# Reading a minibinder's interface with a TF-B3 domain-containing protein

The starting design is an 89-residue helical minibinder that lays its first and third helices against a TF-B3 domain-containing protein from Amborella trichopoda.

Target sequence: MGEITCTLDNSNLMLLAECACDASKDGGYFNTLKRLGARKMSHVCEKTLTNTDRDRHQNKLSLPKDFMEKHVIPFLTDDERKRITEKGKGGGLPVVAYDEAGRTWDLVFKFWDSSENYVLIKEWKNIMEANNWKHNLSLCTFRFGWNGELCFAFRSE

Starting binder: MLSFANSKENKKAEQIGKNFEKYLSRAEEAMKEYGIDDKEILKELEELKKDLEKAKKDGAKKFLKRMEKNDKKLKKVRRKLVYKAAKKQ

The two are predicted to dock like this:
């Protein structure tokens, strides 16, 4: 069902309070997303890519746990939180990632209980290779649309 | 009594419709701002607008189901639009 969750109103208030970022500071790409209807943008996470993040055989991005738990997880719906912790073949939350070129990538957002780690998988190696990301990466989450799927925006630093 | 449940569902459907219209308008405004003159995207947006107006004549249950289909179409259009907007920057 395409229902709007009750967290939409709460998230809207929290996002407005947290959206102190000046759109002009972001310089275009994040502002382009906002102009096209991106809402509920999180704080920007600065991530230093590790050797494991760059390893195409691992094919995963580790997301900083403290950042995710403070700025992302509280704003997920209950269903979304269940999906990222769900084990097995159907586990994980499908998300759309946008790169600076405006290309879209299908990723899966998961929490791995064994390592207590948040990760993005599936097309991670593809987006990383397409962008030749090496050292540092900025990312945030946001939502499009009235029904608002979770999205990630990536920007190289 | 019976209308209470329908009334609550009707209010939800109305709000979703308003939000969808807002996003469609925002997409058209962005196309003008970034100088995107893509007839396929404009046609897809117009079809979504027409389908939304037709769906408003349905009951709330049918409207909400149709909006799920329309949301999938909007996601595809938005992906194209973001790509074209980024190229203009």
């Amino acid at each position: 069902m395409g229902e709007i969750t009750c967290t939409l109103d709460n998230s809207n208030l929290m996002l407005l309070a947290e959206c102190a970022c000046d759109a002009s500071k972001d310089g275009g790409y994040f502002n382009t997303l906002k102009r096209l209807g991106a809402r509920k943008m999180s704080h920007v996470c600065e991530k230093t890519l590790t050797n494991t993040d760059r390893d195409r055989h691992q094919n995963k991005l580790s997301l900083p746990k403290d950042f995710m738990e403070k700025h992302v997880i509280p704003f997920l719906t209950d269903d979304e939180r269940k999906r990222i912790t769900e084990k097995g073949k159907g586990g994980g939350l499908p998300v759309v990632a946008y790169d600076e070129a405006g290309r879209t990538w299908d990723l899966v957002f998961k929490f791995w209980d064994s390592s207590e780690n948040y990760v993005l998988i599936k097309e991670w190696k593809n987006i990383m290779e397409a962008n030749n990301w090496k050292h540092n990466l900025s990312l945030c989450t946001f939502r499009f649309g009235w029904n608002g799927e979770l999205c990630f925006a990536f920007r190289s630093e | 009594m019976l209308s209470f449940a329908n009334s609550k569902e009707n209010k939800k459907a109305e709000q979703i419709g308003k939000n969808f219209e807002k996003y469609l308008s925002r997409a058209e405004e962005a196309m003008k701002e970034y100088g995107i003159d893509d007839k396929e995207i404009l046609k897809e947006l117009e079809e979504l607008k027409k389908d939304l107006e037709k769906a408003k004549k349905d009951g709330a249950k049918k409207f909400l189901k149709r909006m799920e289909k329309n949301d999938k179409k909007l996601k595809k259009v938005r992906r194209k639009l973001v790509y074209k907007a980024a190229k203009k920057q």

The binder's first helix runs from the target's loop around Trp146 to a target helix bearing Thr32, Arg35 and Leu36. Its third helix reaches the same features and also crosses the strands carrying the target's Tyr98, Thr104 and Asp106.

All structures here are predicted, and every effect on binding is a computed judgment of the modelled interface, not a measurement. Each mutant is made from the incumbent, the best design so far, and compared with it.

## Arg78 to Lys and Val82 to Phe

What happens with a different positive side chain and an added ring in the third helix? The mutant is far less likely to bind, by the model, and has no reliable placement. Arg78 rests on the target's Phe144, while Val82 nestles among its Leu33, Leu36, Tyr98 and Gly102. A ring may crowd that hollow, but either mutation could be responsible.

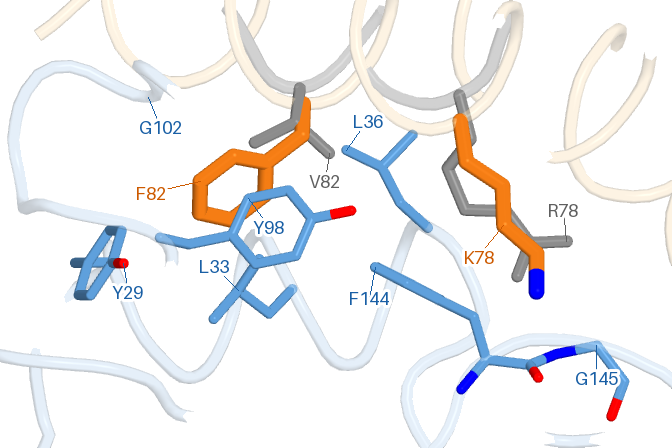
Val82 to Phe and Arg78 to Lys, overlaid on the earlier pose near the target's Leu36, Tyr98 and Phe144, with old side chains gray, new ones orange and target residues blue. These views use one predicted model apiece and draw its polar contacts as dashes; the text counts only contacts that most of the models share.

## Lys22 to Asp and Val82 to Met

How does a flexible chain at 82 fare alongside a charge reversal? It is inferior by the score, again without a dependable pose. Lys22 has no steady partner to lose, so suspicion falls on replacing the compact valine, though the pairing prevents proof.

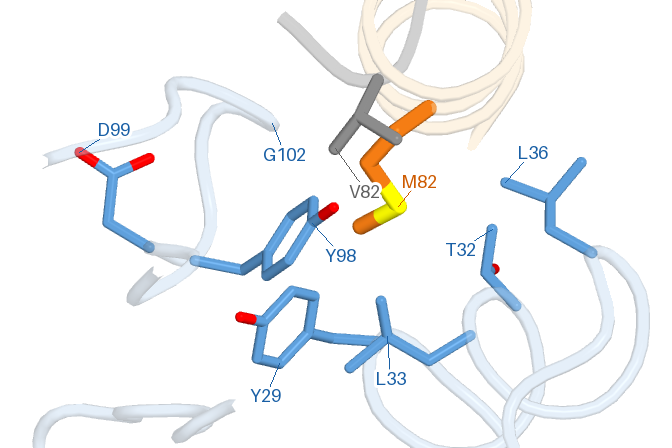
Val82 to Met near the target's Leu33, Leu36 and Tyr98.

## Ile16 to Val

Does one methyl group matter here? The score is essentially unchanged. Valine gives up isoleucine's contact with the target's Trp146, and the binder's Tyr23 leaves that ring too, so this packing seems dispensable. The starting design remains the incumbent.

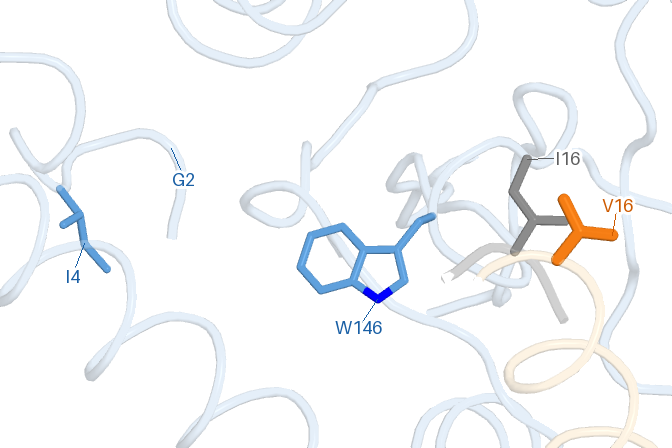
Ile16 to Val near the target's Trp146.

## Asp71 to Asn and Tyr83 to Gln

What if an acid and an aromatic both become amides? The modelled interface deteriorates sharply, and the binder's position becomes uncertain. Asp71 hydrogen-bonds to the target's Trp146, and Tyr83 lies against its Gly102 and Arg103. Two separate patches change, and their effects cannot be untangled.

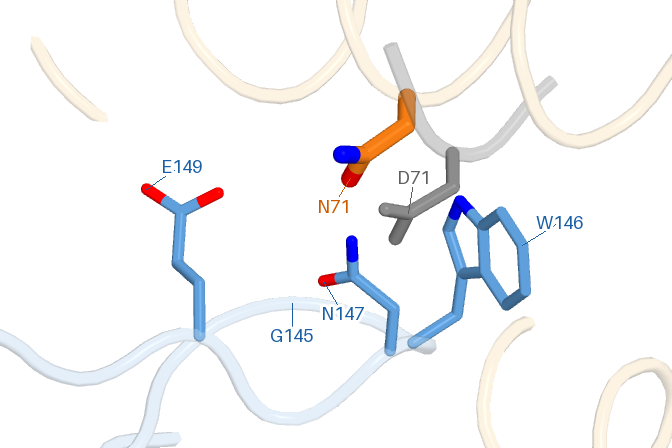
Asp71 to Asn near the target's Trp146 and Asn147.

## Tyr23 to Gln and Tyr34 to Phe

What comes of replacing both tyrosines in the first helix? By the model, this mutant is more likely to bind, and it becomes the incumbent. Tyr23 touched the target's Gly37, Gly145 and Trp146, whereas Gln23 only grazes its Phe144 and Gly145. Phe34 loses a hydrogen bond to the target's Thr32 but lies against both Thr32 and Arg35.

The binder shifts, its Phe20 and Asp71 leaving the target's Trp146. The new seating may explain the gain, which belongs to the pair.

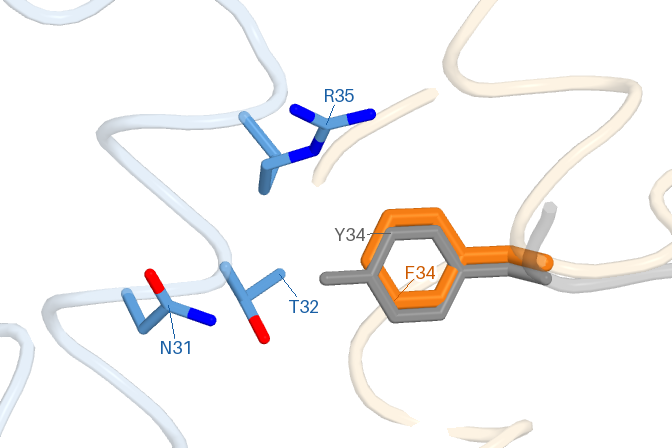
Tyr34 to Phe beside the target's Thr32 and Arg35.

## Leu81 to Lys and Ala86 to Val

How do an added charge and a branched side chain suit the end of the third helix? The result is far inferior by the score, with no credible pose. Leu81 brushes the target's Leu36, and Ala86 touches its Ala101. Lysine may dislike the greasy surroundings, and valine is a poor helix former; either could contribute.

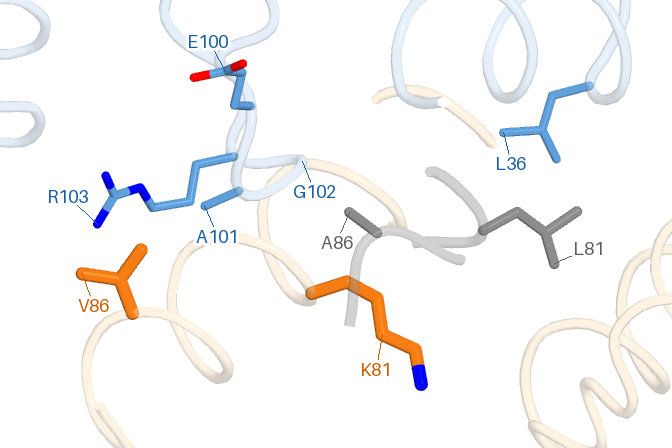
Ala86 to Val and Leu81 to Lys, overlaid on the earlier pose near the target's Leu36 and Ala101.

## Arg26 to Leu and Arg78 to Lys

What follows when both arginines are replaced? Binding becomes much less likely, by the model, which finds no settled arrangement. Arg26 sits near the target's like-charged Arg39, so removing it could plausibly relieve repulsion. Lys78 has now appeared in two heavy losses, making it a suspect, although it is never tested alone.

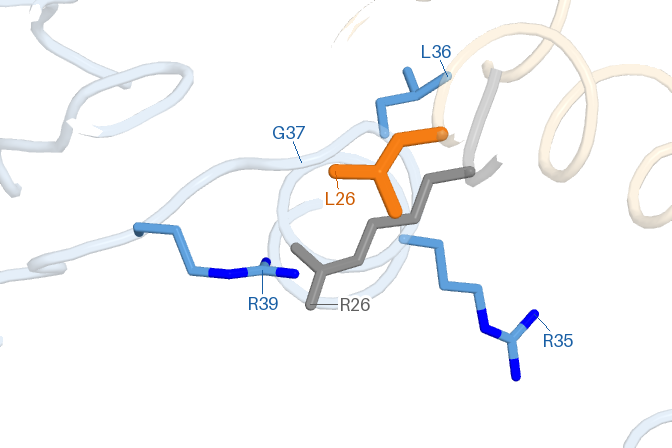
Arg26 to Leu near the target's Leu36, Gly37 and Arg39.

## Glu33 to Asp

Does the length of this acid matter? The modelled interface holds about level. Glu33 forms a salt bridge with the target's Arg35, which the shorter aspartate scarcely reaches. The exposed bridge apparently adds little, and the incumbent keeps its glutamate.

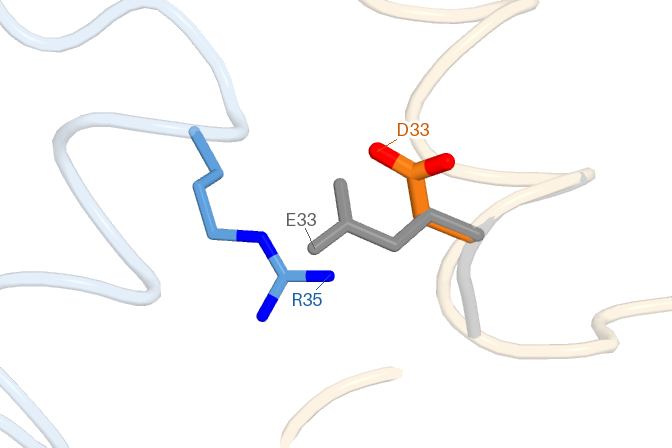
Glu33 to Asp by the target's Arg35, with the old binder overlaid on the new pose.

## Asn19 to Asp

What does a charge do when the shape barely changes? The modelled interface improves, and Asp19 is carried forward. Asparagine simply leaned on the target's Trp146; aspartate also touches its Gly145 and hydrogen-bonds to the Trp146 backbone. A carboxylate is a good acceptor for backbone NH groups, which probably suits this loop. The binder's Arg78 also gains a hydrogen bond to the backbone of the target's Leu36.

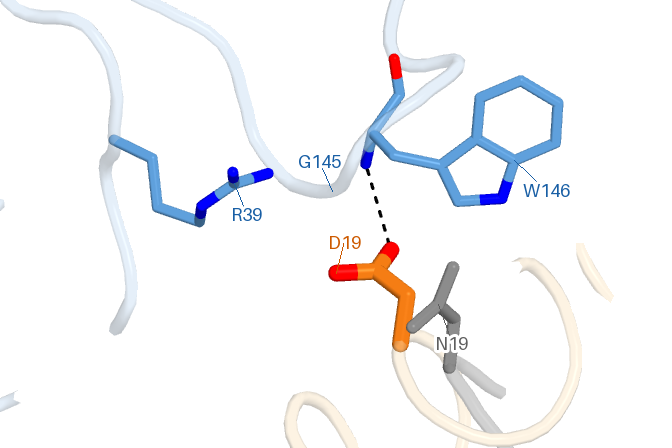
Asn19 to Asp beside the target's Gly145 and Trp146.

## Asp19 to Met and Ala30 to Met

What do two methionines make of the first helix? This mutant is far less likely to bind, by the model, and lacks a trustworthy pose. Methionine cannot reproduce Asp19's hydrogen bond to the loop, and it may be too large where Ala30 meets the target's Leu36. Both explanations remain open.

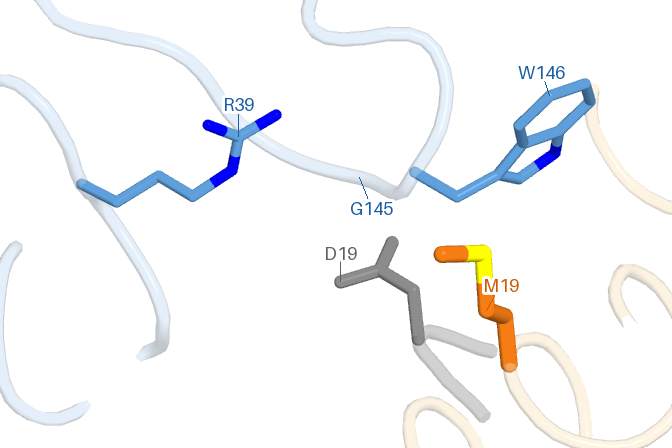
Asp19 to Met near the target's Gly145 and Trp146.

## Arg26 to Ile

How does a hydrophobic residue at 26 behave on its own? It is superior by the score and joins the incumbent. Arginine had hydrogen-bonded to the backbone of the target's Arg35; isoleucine instead sits against its Leu36 and Gly37. Nonpolar packing without a positive charge seems to outweigh losing that bond and Arg78's backbone bond. This adds to the suspicion of Lys78 in the earlier pairing, though leucine and isoleucine need not behave alike.

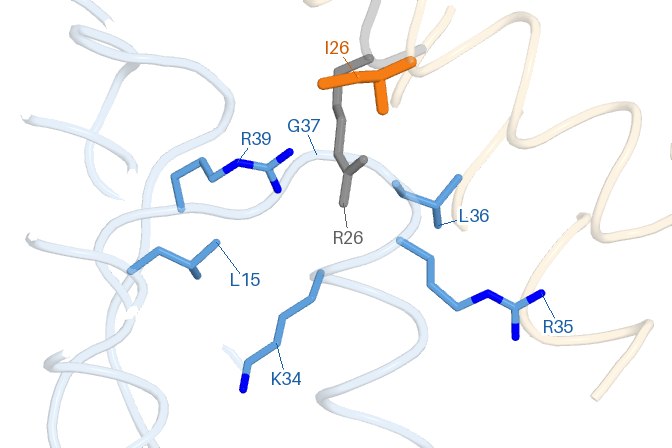
Arg26 to Ile near the target's Leu36, Gly37 and Arg39.

## Lys22 to Glu and Ala86 to Phe

What about a charge reversal in one helix and a large ring in the other? The modelled interface improves, and both mutations are kept. Lys22 had no steady partner, but Glu22 forms a salt bridge with the target's Arg39. Ala86 touched only the target's Ala101, while Phe86 also reaches its Tyr29, Thr32, Leu33, Leu36 and Gly102, apparently filling a largely nonpolar recess.

The binder's Asp19, Gln23 and Gln89 gain hydrogen bonds to the target's Asn147 backbone, Gly37 backbone and Thr32, respectively, while Ala30 leaves the target's Leu36. Neither mutation can claim the gain alone.

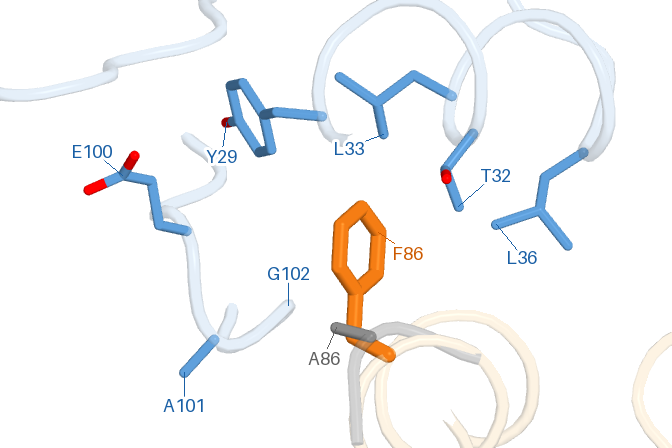
Ala86 to Phe among the target's Tyr29, Thr32, Leu33, Leu36 and Ala101.

## Gln89 to Asn

What does shortening the binder's last residue do? The mutant is inferior by the score. Asparagine keeps the hydrogen bond to the target's Thr32 but loses glutamine's packing there, and the distant Asp19 stops packing against the target's Trp146. Glutamine's extra reach may let it make both kinds of contact.

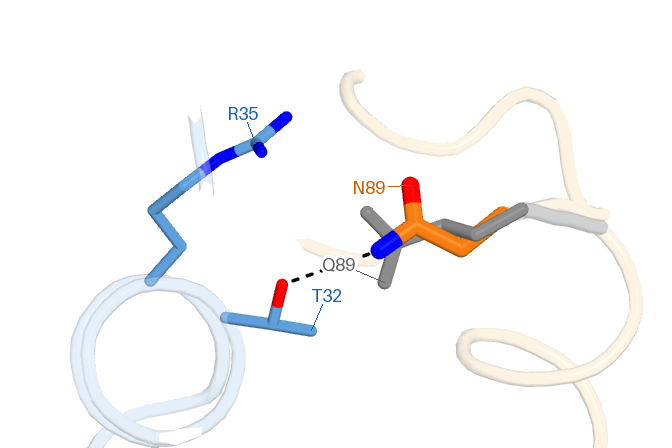
Gln89 to Asn near the target's Thr32 and Arg35.

## Ala27 to Leu and Tyr83 to Leu

How do two leucines compare with an alanine and a tyrosine? Binding is about as likely as before, by the model, so the incumbent stands. Leu27 just reaches the target's Leu36, where alanine made no steady contact. Leu83 retains tyrosine's contact with the target's Arg103 but not its Gly102. The ring looks optional, unless the two effects cancel.

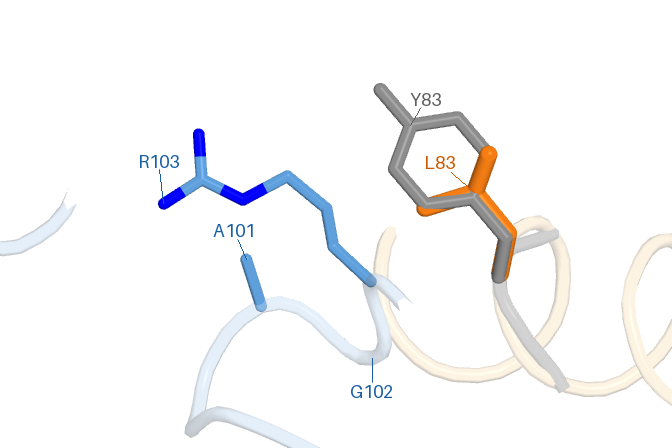
Tyr83 to Leu near the target's Gly102 and Arg103.

## Met1 to Pro

Does the first residue count? The score hardly moves, and methionine stays. Neither side chain steadily touches the target.

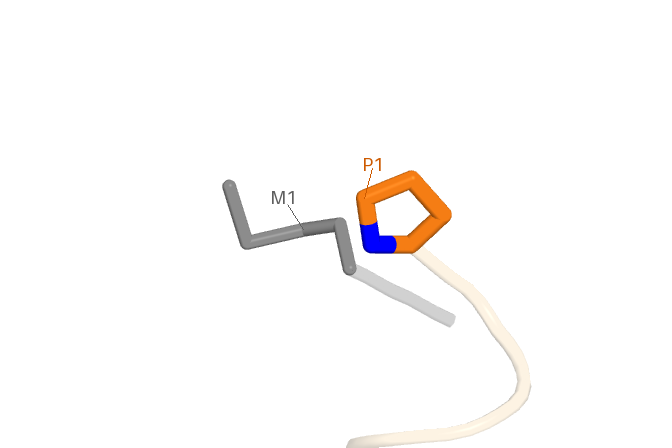
Met1 to Pro, with no target residue close enough to draw.

## Arg78 to Ile

What happens with a hydrophobic residue at 78? The modelled interface deteriorates. Isoleucine still contacts the target's Phe144, but the binder's Asp19 loses its backbone hydrogen bonds to the target's Trp146 and Asn147. A different bond from Asp19 to Asn147, and a salt bridge from the binder's Arg79 to the target's Glu149, do not compensate. Arginine's long, flat-tipped side chain may help seat the binder against this loop, which would also fit the lysine results.

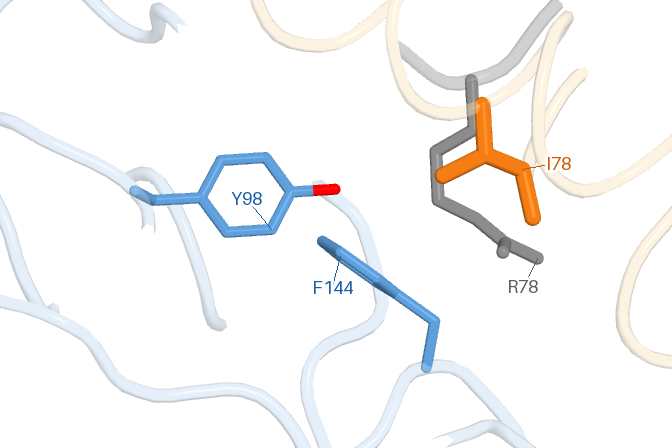
Arg78 to Ile near the target's Tyr98 and Phe144.

## Gln15 to Glu

What does an acid do at position 15? The mutant is on a par with the incumbent by the score and is not adopted. Glutamine only skims the target's Asn147, and glutamate makes no lasting contact, so little seems to be at stake.

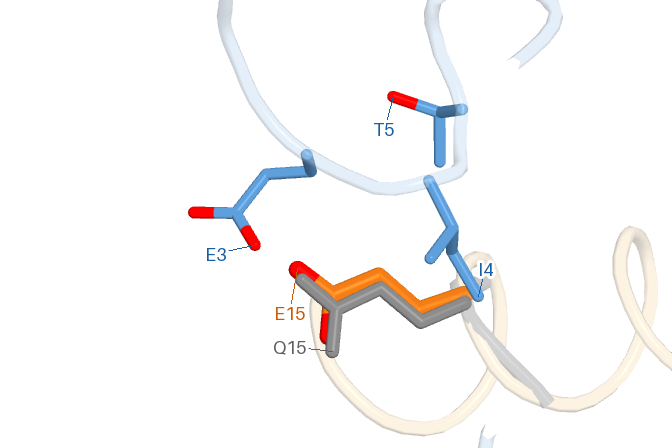
Gln15 to Glu near the target's Glu3, Ile4 and Thr5, with the old binder overlaid on the new pose.

## What this target asks of a binder

The best design carries Asp19, Glu22, Gln23, Ile26, Phe34 and Phe86. It is far superior to the start by the score, with a confidently predicted interface.

Final binder: MLSFANSKENKKAEQIGKDFEEQLSIAEEAMKEFGIDDKEILKELEELKKDLEKAKKDGAKKFLKRMEKNDKKLKKVRRKLVYKAFKKQ

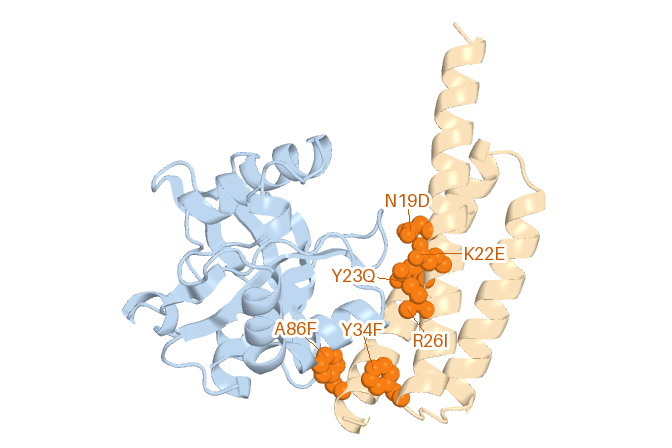
The final complex, with the target pale blue, the binder pale orange and side chains that differ from the start as orange spheres.

The predictions favor nonpolar cover around the target's Leu36: isoleucine at binder position 26, compact valine at 82, and phenylalanines at 34 and 86. They favor polar partners nearby, with Asp19 bonding to the backbone of the target's Trp146 and Asn147, Glu22 facing its Arg39, and Gln23 reaching its Gly37 backbone. Support for positions 22, 23, 34, 82 and 86 comes only from paired mutations.

They also favor keeping Arg78 against the target's Phe144 and Gln89 against its Thr32. The binder's Lys75 and Arg79 form salt bridges with the target's Glu149 and Asp106, but go untested. Binder positions 1, 15, 16 and 33 tolerate the changes tried.

The clearest things to avoid, by the model, are isoleucine at 78 and a shorter amide at 89. Lysine at 78 or 81, larger residues at 82, valine at 86, methionines at 19 and 30, and Asn71 with Gln83 all warrant caution, though each appears only in combination.